# Mutating an antibody Fv against the RimO N-terminal domain

The target is the MTTase N-terminal domain of ribosomal protein uS12 methylthiotransferase RimO from Crocosphaera subtropica.

Target sequence: PTISVSHLGCEKNRIDSEHMLGILAQQGYSIDANEELADYVIVNTCSFIQEAREESVRTLVELAEANKKIIISGCMAQHFQEQLLEELPEAVALVGTGDYQKIAEVIQRVET

Starting heavy (HC) and light (LC) chains, each numbered sequentially: VH: QVQLQESGPGLVKPSETLSLTCTVSGFSISKSFWHWVRQAPGKGLEWLGVIDHSGNTDYNTPFTSRLTISVDTSKNQFSLKLSSVTAADTAVYYCARENVLSFLHWGQGTLVTVSS VL: EIVLTQSPDFQSVTPKEKVTITCRASQSIVNMLHWYQQKPDQSPKLLIKHISELESGIPSRFSGSGSGTDFTLTINSLEAEDAATYYCQQNFSLRATFGQGTKLEIK

Structure prediction before any mutation:
Amino acid sequence: PTISVSHLGCEKNRIDSEHMLGILAQQGYSIDANEELADYVIVNTCSFIQEAREESVRTLVELAEANKKIIISGCMAQHFQEQLLEELPEAVALVGTGDYQKIAEVIQRVET
Amino acid sequence: QVQLQESGPGLVKPSETLSLTCTVSGFSISKSFWHWVRQAPGKGLEWLGVIDHSGNTDYNTPFTSRLTISVDTSKNQFSLKLSSVTAADTAVYYCARENVLSFLHWGQGTLVTVSS
Amino acid sequence: EIVLTQSPDFQSVTPKEKVTITCRASQSIVNMLHWYQQKPDQSPKLLIKHISELESGIPSRFSGSGSGTDFTLTINSLEAEDAATYYCQQNFSLRATFGQGTKLEIK
Repeated sequence: PTISVSHLGCEKNRIDSEHMLGILAQQGYSIDANEELADYVIVNTCSFIQEAREESVRTLVELAEANKKIIISGCMAQHFQEQLLEELPEAVALVGTGDYQKIAEVIQRVET
Repeated sequence: QVQLQESGPGLVKPSETLSLTCTVSGFSISKSFWHWVRQAPGKGLEWLGVIDHSGNTDYNTPFTSRLTISVDTSKNQFSLKLSSVTAADTAVYYCARENVLSFLHWGQGTLVTVSS
Repeated sequence: EIVLTQSPDFQSVTPKEKVTITCRASQSIVNMLHWYQQKPDQSPKLLIKHISELESGIPSRFSGSGSGTDFTLTINSLEAEDAATYYCQQNFSLRATFGQGTKLEIK
């Protein structure tokens, strides 16, 4: 499957996103910067910087309206946990802050 | 099952510090975002500020110089201190849990009166 | 700051009638608009989240609609127990804000 990452405006998120993409590439997943072509979009969220919270929320809503399969990572996944999946059906999985190394395992579980 | 309960003195003298604690049960304060909201008698709801388990805060602009919100994860509590109070700070104070971008769980509210 | 303006401030209504309350945001808040009901001496109670999603236990006579900046709460057949003050609220930004409130009374 093809994976895209929606990069949000915080440097820590960019570094973490690049780490996850490296893990996925090493496991043989296809990486594409074009979200329209991806089978899954990882949204690495940030919620305690005003602009990043608004960007995270807007990105999630736009992807959901486009019926994309979303993997939510970062602060929102960490703080809201399973409740986030209940509120956003397009979200198929969560990756909390500290679990980025499990991203390939997470995608494998979603595909089954 | 998630319950929030405000506690603290109901009467505070002008110029002193209003101090309240919210005790959370049925849910770990290490998750979600935790808010304080107040309501002056006969008036609308006024958002004061927010905190997470790591101590990150944000405050409503008029309160940035007087308001401190803090968290004690070992007691599953978060607290509010508002300094230099006046009669305008008389209100019912609520704590609330932000659950997926809405305030689902609210405390009962506690009236704090600022009077000599 | 995102300002929410409700209309009307007050409405006296007859049971069984349809009631409409509006909320206008000073900028787009996508779908992060919520409605709360508050009865005298009680905490606010979440009625509707994300514009139109009824919270568990809320009667189906309540509904919400709108998009972007203009939002509406509708009570399709008012009951006496619906006498309360209603608030819209956004938390699209970290600094949540509330509308000024709409008080409904029964004639």

All structures and binding outcomes here are computed rather than measured.

## 1. HC Asn99Tyr and LC Ser93Tyr

In this double mutant, the predicted interaction with the target is greatly weakened. In the parent, HC Asn99 in CDR-H3 grazes target Gln83, and LC Ser93 in CDR-L3 rests against target Gln50 and Glu54. With both tyrosines, no reliable binding arrangement emerges. One or both rings may be too bulky, and the starting design remains the parent.

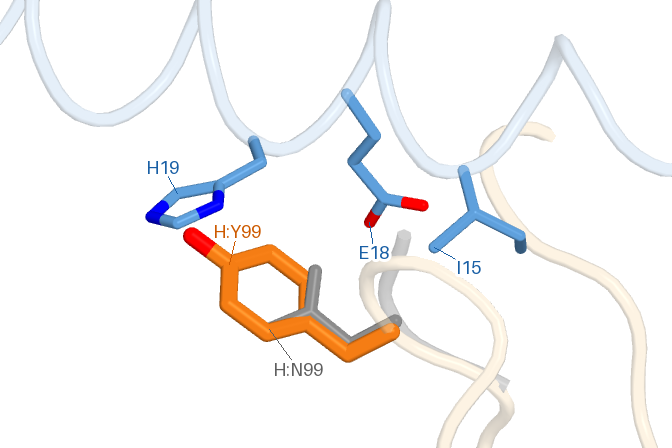
HC Asn99Tyr near target Ile15, Glu18 and His19, with the parent overlaid on the new pose (old side chain gray, new orange, target blue). Here and below, any dashes link polar atoms that lie close in one sampled model; a bond that most other predictions lack is treated as absent in the text.

## 2. HC Phe33Leu

The verdict on HC Phe33Leu is improved predicted binding. In CDR-H1, phenylalanine touches target Ser47, Phe48, His79 and Phe80. Leucine gives up the serine but keeps all three rings, while HC Val50 gains contact with target Phe48 and HC Asn99 with target Gln83. A smaller hydrophobic side chain probably lets its neighbors settle around this aromatic patch. This mutant becomes the parent.

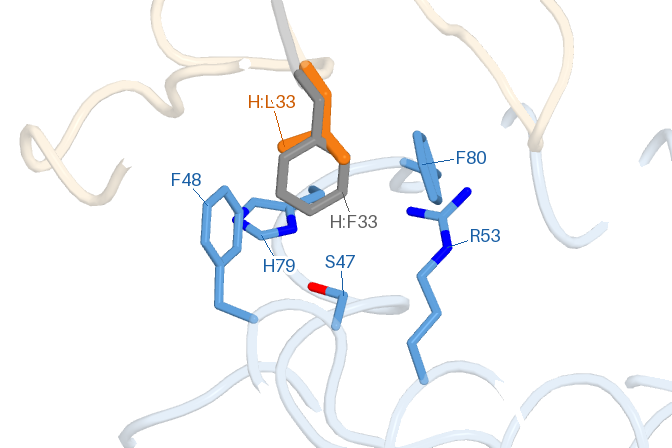
HC Phe33Leu among target Ser47, Phe48, Arg53, His79 and Phe80.

## 3. HC Asn56Met

The binder bearing HC Asn56Met is predicted to perform like the parent. Both side chains lie against target Phe48 from CDR-H2, so extra hydrophobicity seems to add little here. Asparagine stays.

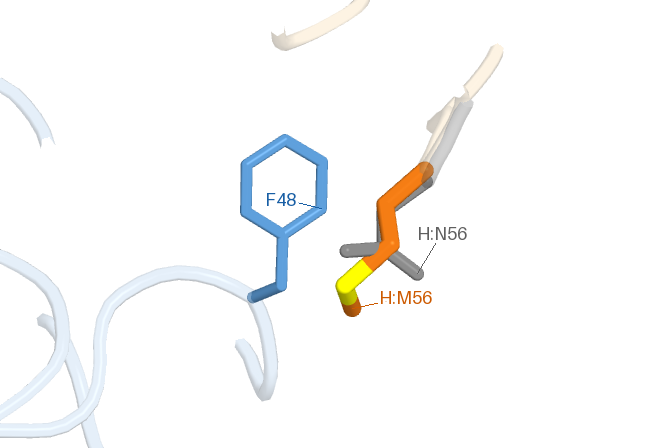
HC Asn56Met beside target Phe48.

## 4. HC Thr57Phe/Asp58Trp/Asn99Thr and LC Phe92Tyr

With these four mutations, the modelled interaction is weakened. The new CDR-H2 rings only skim target Phe48, like the residues they replace, and HC Thr99 loosens the contact with target Gln83. LC Tyr92 adds hydrogen bonds to target Arg58 and the Glu54 backbone, but these apparently cannot offset packing lost elsewhere. None is kept.

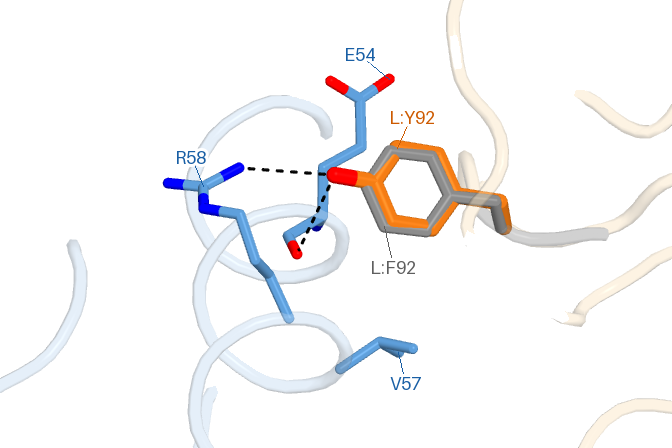
LC Phe92Tyr with target Glu54, Val57 and Arg58.

## 5. HC Leu33Glu/Asp58Val and LC Met32Leu/Phe92Leu

The computed verdict on this set is reduced binding. HC Glu33 retains leucine's aromatic neighbors and adds hydrogen bonds to target Ser47 and His79, while HC Val58 reaches target Phe48. Both LC leucines keep target Val57, though LC Leu92 loses target Arg58. Burying a charge among rings may cost more than the hydrogen bonds repay, but no mutation is isolated.

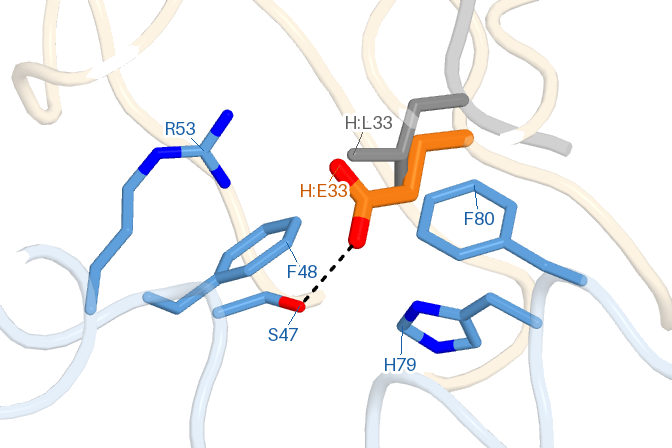
HC Leu33Glu among target Ser47, Phe48, His79 and Phe80.

## 6. HC Ile51Trp and LC Ser93Gln

The binder bearing this pair is predicted to underperform the parent. HC Ile51 hardly reaches target Phe48, and tryptophan finds no stable partner. LC Gln93 gains a hydrogen bond to target Glu54 but loses serine's contact with target Gln50. HC Leu33 and Val50 both come away from target Phe48, which may explain the decline.

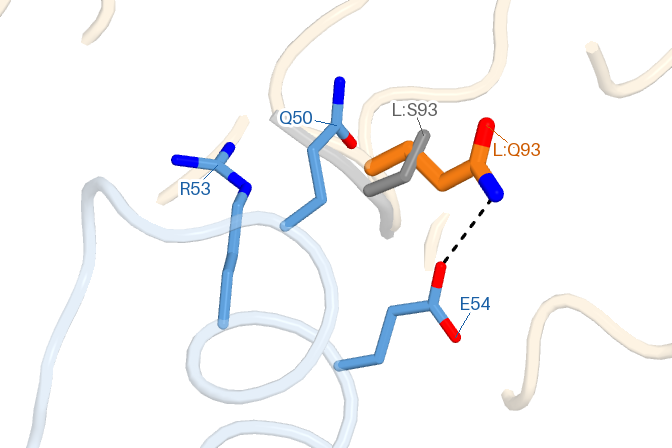
LC Ser93Gln with target Gln50, Arg53 and Glu54.

## 7. HC Asn99Asp and LC Met32Leu

In this mutant, the predicted interaction is weakened. LC Leu32 touches target Val57 just as methionine does, but HC Asp99 retreats from target Gln83. Nearby, HC Val100 loses target Leu84, and HC Leu101 loses target Val57 and Met76. The added charge may unsettle CDR-H3, although the LC mutation could also contribute.

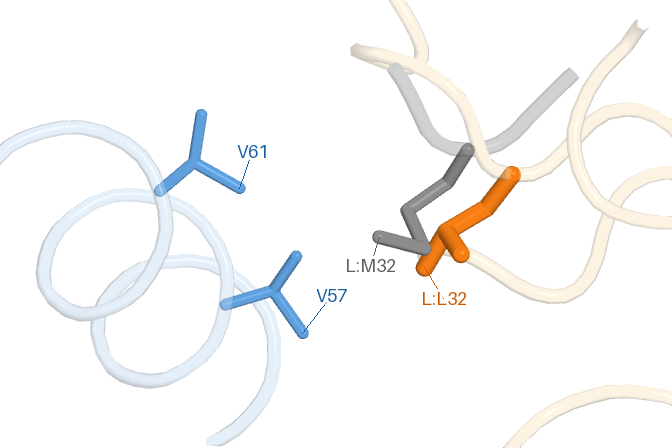
LC Met32Leu beside target Val57 and Val61.

## 8. HC Phe27Tyr/Leu33Trp/Val100Lys/Leu101Gln

The verdict on these four is sharply reduced predicted binding. In the parent, HC Phe27 is peripheral, HC Leu33 meets the aromatic patch, and HC Val100 and Leu101 cover a surface including target Met76, Phe80 and Leu84. The mutant cannot be placed with confidence. Crowding the patch and setting polar groups against a greasy surface are both plausible causes.

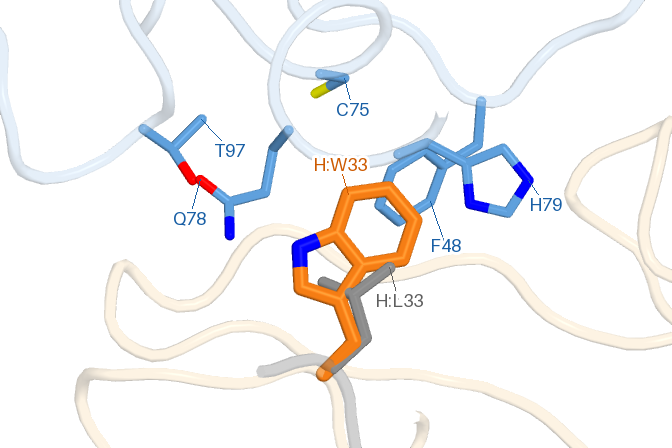
HC Leu33Trp near target Phe48, Cys75, Gln78, His79 and Thr97, with the parent overlaid on the new pose.

## 9. HC Asp52Glu

The binder bearing HC Asp52Glu is expected to match the parent. The longer CDR-H2 acid still lies against target Phe48 and His79, but loses the hydrogen bond to that histidine. The bond therefore seems dispensable, or small shifts elsewhere compensate. The parent is unchanged.

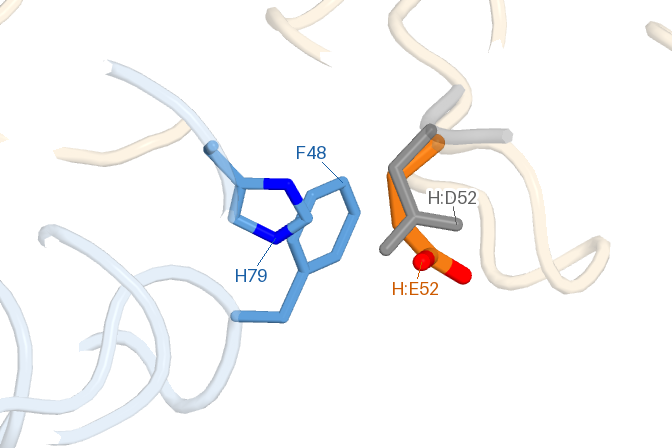
HC Asp52Glu with target Phe48 and His79.

## 10. HC Val100Pro and LC Leu94Ile

In this double mutant, the modelled interaction is strengthened. HC Pro100 keeps target Gln83 and Leu84 and exchanges Glu87 for Phe80. LC Ile94 keeps target Arg53 and exchanges Phe48 for Gln50. HC Lys31 gains a salt bridge to target Glu82, and both it and HC Arg97 hydrogen-bond to target Gln83. Proline restricts the backbone and may hold CDR-H3 in a suitable shape, though either mutation could be responsible. Both enter the new parent.

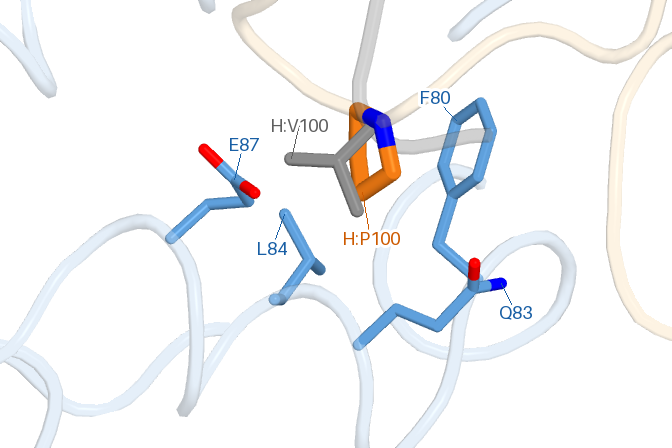
HC Val100Pro against target Phe80, Gln83, Leu84 and Glu87.

## 11. HC Asp52Glu/Leu101Phe

The predicted verdict on HC Asp52Glu/Leu101Phe is reduced binding. HC Glu52 again lacks the hydrogen bond to target His79. HC Phe101 gains target Arg53 and Phe80 and loses Leu88, while HC Lys31 loses its polar links to target Glu82 and Gln83. The two larger side chains together may shift how the heavy chain sits.

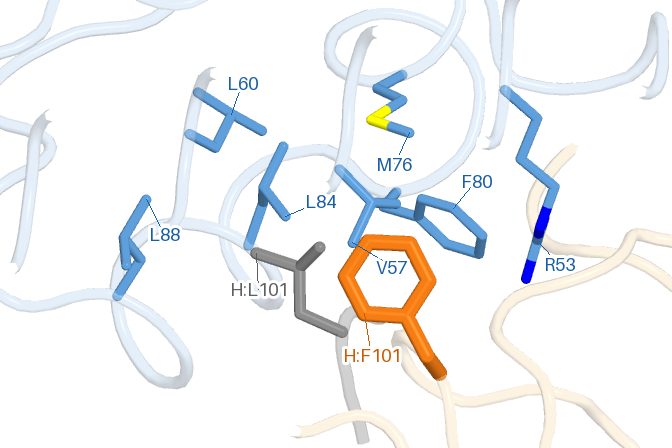
HC Leu101Phe among target Arg53, Val57, Met76, Phe80, Leu84 and Leu88.

## 12. HC Lys31Arg/Pro100Val and LC Asn31Leu/Ile94Leu

The binder bearing these mutations falls far below the parent in predicted binding. HC Arg31 preserves the salt bridge to target Glu82 but not the bond to Gln83, and LC Leu31 closes onto target Val61. HC Val100 and LC Leu94 return to their earlier contacts. Undoing mutant 10 probably accounts for part of the loss.

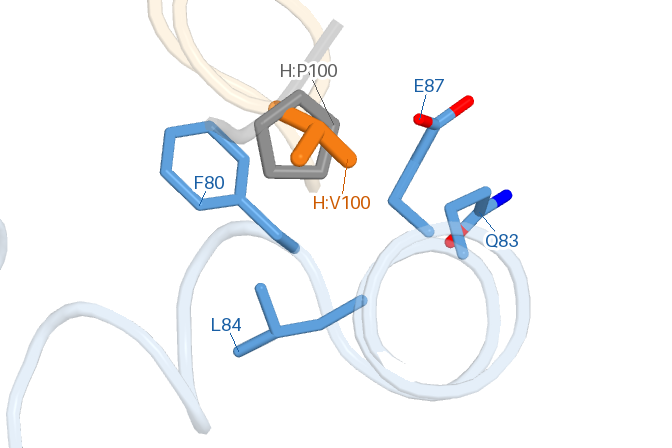
HC Pro100Val against target Phe80, Gln83, Leu84 and Glu87.

## 13. LC Glu53Lys/Asn91Gly

In the LC Glu53Lys/Asn91Gly mutant, the computed interaction is preserved. In CDR-L2, LC Lys53 hydrogen-bonds to the backbone of target Glu87, where glutamate has no steady contact. LC Gly91 keeps the bond to target Arg53, which needs only the binder's backbone. Gains may be balanced by HC Lys31 losing its polar links. The parent stands.

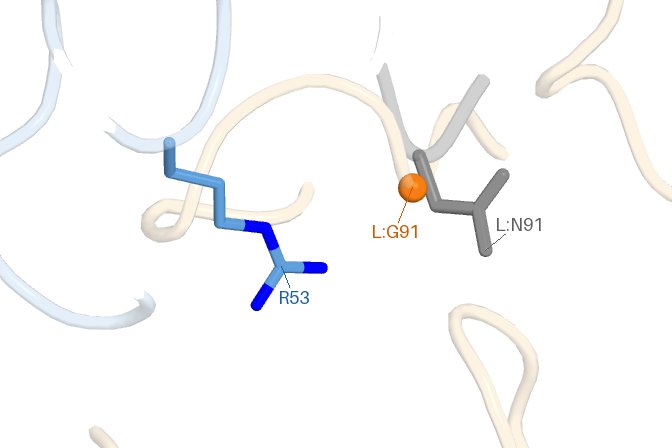
LC Asn91Gly beside target Arg53.

## 14. HC Asn56Leu/Glu98Trp and LC Asn31Trp/Ile94Leu

The verdict on this combination is greatly reduced predicted binding, with no trustworthy model of the complex. In the parent, HC Asn56 touches target Phe48, LC Asn31 brushes target Val61, and both LC Ile94 and HC Glu98 engage target Arg53. Tryptophan cannot reproduce the glutamate's salt bridge, making HC Glu98Trp a likely but unproven cause.

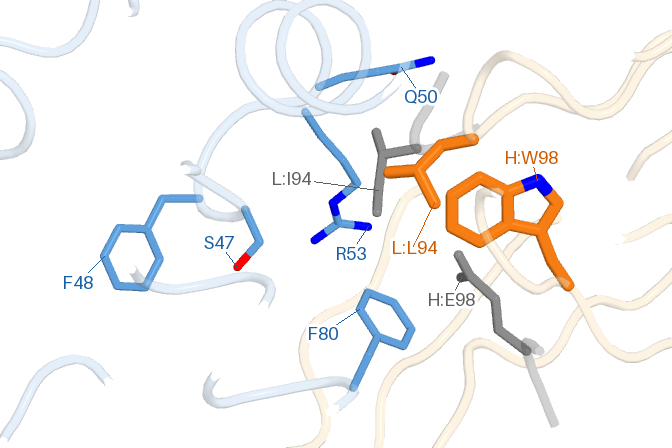
LC Ile94Leu and HC Glu98Trp with target Ser47, Phe48, Gln50, Arg53 and Phe80.

## 15. HC Lys31Leu/Leu101Phe

The binder bearing HC Lys31Leu/Leu101Phe is predicted to perform like the parent. HC Leu31 still leans on target Gln81 but forfeits lysine's links to target Glu82 and Gln83, suggesting that these are worth little overall. HC Phe101 retains target Met76 and Leu84 while losing Val57 and Leu88. The parent stays as it is.

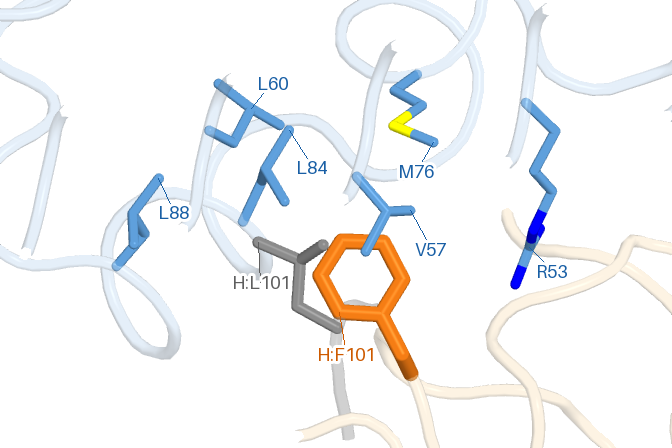
HC Leu101Phe with target Val57, Leu60, Met76, Leu84 and Leu88.

## 16. HC Lys31Tyr/Asn56Lys/Ser102Lys and LC Val30Leu

In this mutant, the modelled interaction is much weaker. HC Tyr31 keeps only target Gln81, and LC Leu30 trades target Val61 for Val57. HC Lys56 adds target Ile49, and HC Lys102 turns a glancing contact with target Glu87 into a salt bridge. HC Phe27 and Arg97 lose target Gln83, but this mix of gains and losses does not explain so large a drop.

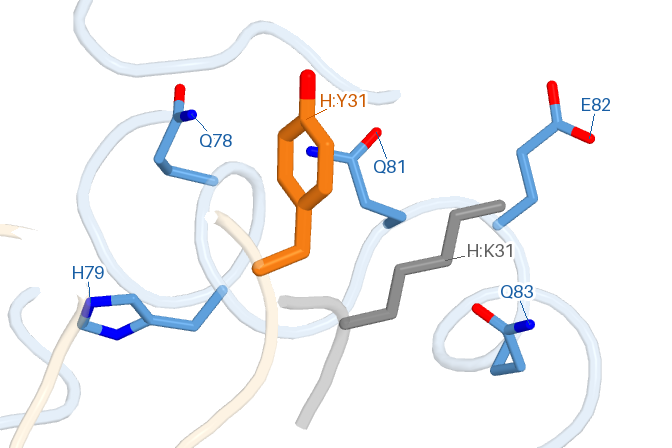
HC Lys31Tyr near target Gln78, His79, Gln81, Glu82 and Gln83.

## 17. HC Leu101Phe

The verdict on HC Leu101Phe alone is essentially unchanged predicted binding, and leucine stays. As in mutant 15, the ring holds target Met76 and Leu84 but not Val57 or Leu88. The site apparently accepts either hydrophobic residue, so the decline in mutant 11 probably reflects the pairing with HC Asp52Glu.

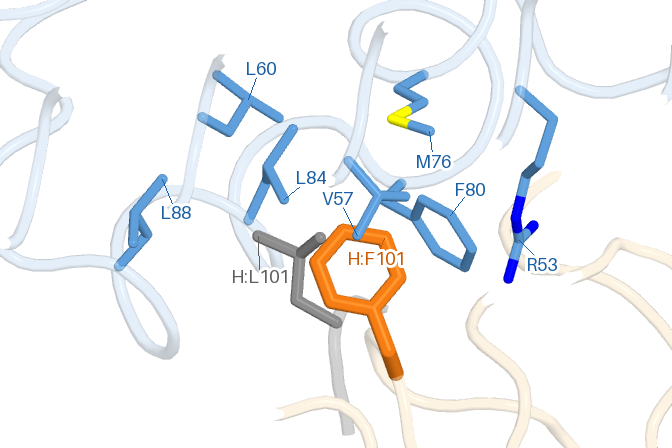
HC Leu101Phe amid target Val57, Met76, Phe80, Leu84 and Leu88.

## 18. HC Lys31Leu/Asp52Glu/Leu104Asp and LC Glu53Lys

The binder bearing these four is predicted to outperform the parent. HC Leu31 keeps target Gln81, and HC Glu52 keeps target Phe48 and His79, each shedding polar bonds. LC Lys53 reaches the backbone of target Glu87, and HC Asn99 and Leu101 move onto target Phe80. HC position 104 has no steady target contact before or after, so any effect there is presumably indirect. The other three mutations each appear in neutral mutants, and none can be credited alone. All four are carried forward.

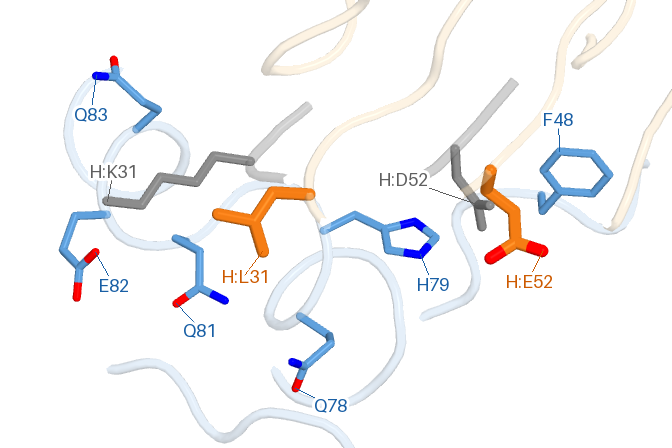
HC Lys31Leu/Asp52Glu with target Phe48, His79, Gln81, Glu82 and Gln83.

## 19. HC Leu31Asn/Pro100Ile/Leu101Phe and LC Ile94Leu

With these mutations, the predicted interaction is greatly weakened. HC Asn31 hydrogen-bonds to target Gln81 in place of packing, and HC Ile100 touches the same residues as proline. HC Phe101 exchanges target Phe80 for Arg53 and Val57, and LC Leu94 loses target Gln50. HC Leu33 and Asn99 also leave target Phe80, so a looser grip on that ring may contribute.

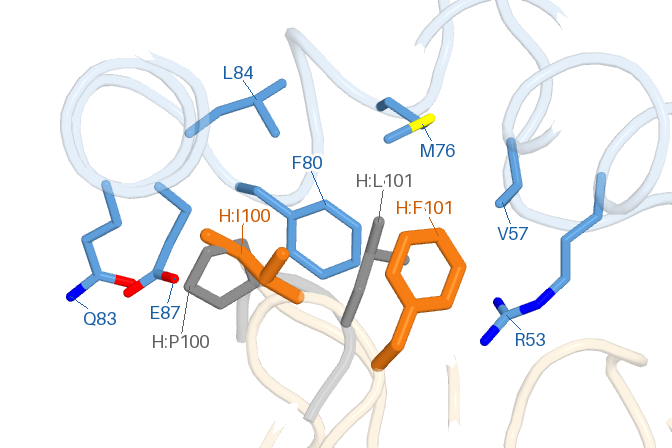
HC Pro100Ile/Leu101Phe with target Arg53, Val57, Met76, Phe80, Leu84 and Glu87.

## What the predictions favor against this target

Mutant 18 ranks highest, with far better predicted binding than the start and a moderately confident modelled interface. It carries HC Lys31Leu/Phe33Leu/Asp52Glu/Val100Pro/Leu104Asp and LC Glu53Lys/Leu94Ile.

Final sequence: VH: QVQLQESGPGLVKPSETLSLTCTVSGFSISLSLWHWVRQAPGKGLEWLGVIEHSGNTDYNTPFTSRLTISVDTSKNQFSLKLSSVTAADTAVYYCARENPLSFDHWGQGTLVTVSS VL: EIVLTQSPDFQSVTPKEKVTITCRASQSIVNMLHWYQQKPDQSPKLLIKHISKLESGIPSRFSGSGSGTDFTLTINSLEAEDAATYYCQQNFSIRATFGQGTKLEIK

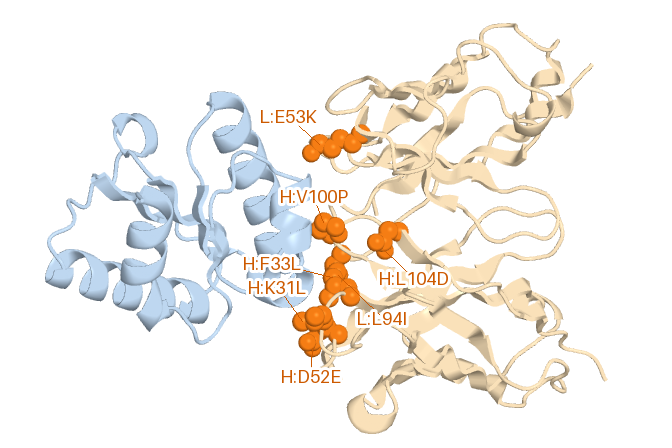
The final complex, with the target pale blue, the binder pale orange and side chains that differ from the start as orange spheres.

The predictions favor compact hydrophobic side chains around target Phe48, His79 and Phe80. Leucine at HC 33 has the clearest support, since it improves on phenylalanine as a single mutation. In CDR-H3, they favor proline at HC 100 against target Phe80, Gln83 and Leu84, together with isoleucine at LC 94. HC 101 covers target Met76 with leucine, or in some backgrounds phenylalanine.

Around this core, the best design keeps an acid at HC 98 for target Arg53, backbone hydrogen bonds from HC Ser32 to target His79 and from LC Asn91 to target Arg53, and hydrophobic residues at LC 30, 32 and 92 over target Val57. Lysines at LC 49 and 53 face target Glu87. HC 31, 52 and 56 tolerate some variation.

The predictions disfavor combinations that put a charge or a large ring at HC 33, replace HC Glu98, Asn99 or Pro100, enlarge LC Ser93, or restore leucine at LC 94, although these warnings rest on grouped mutations. An extra hydrogen bond or salt bridge is a poor guide by itself, since several mutants gain one and still rank below their parent.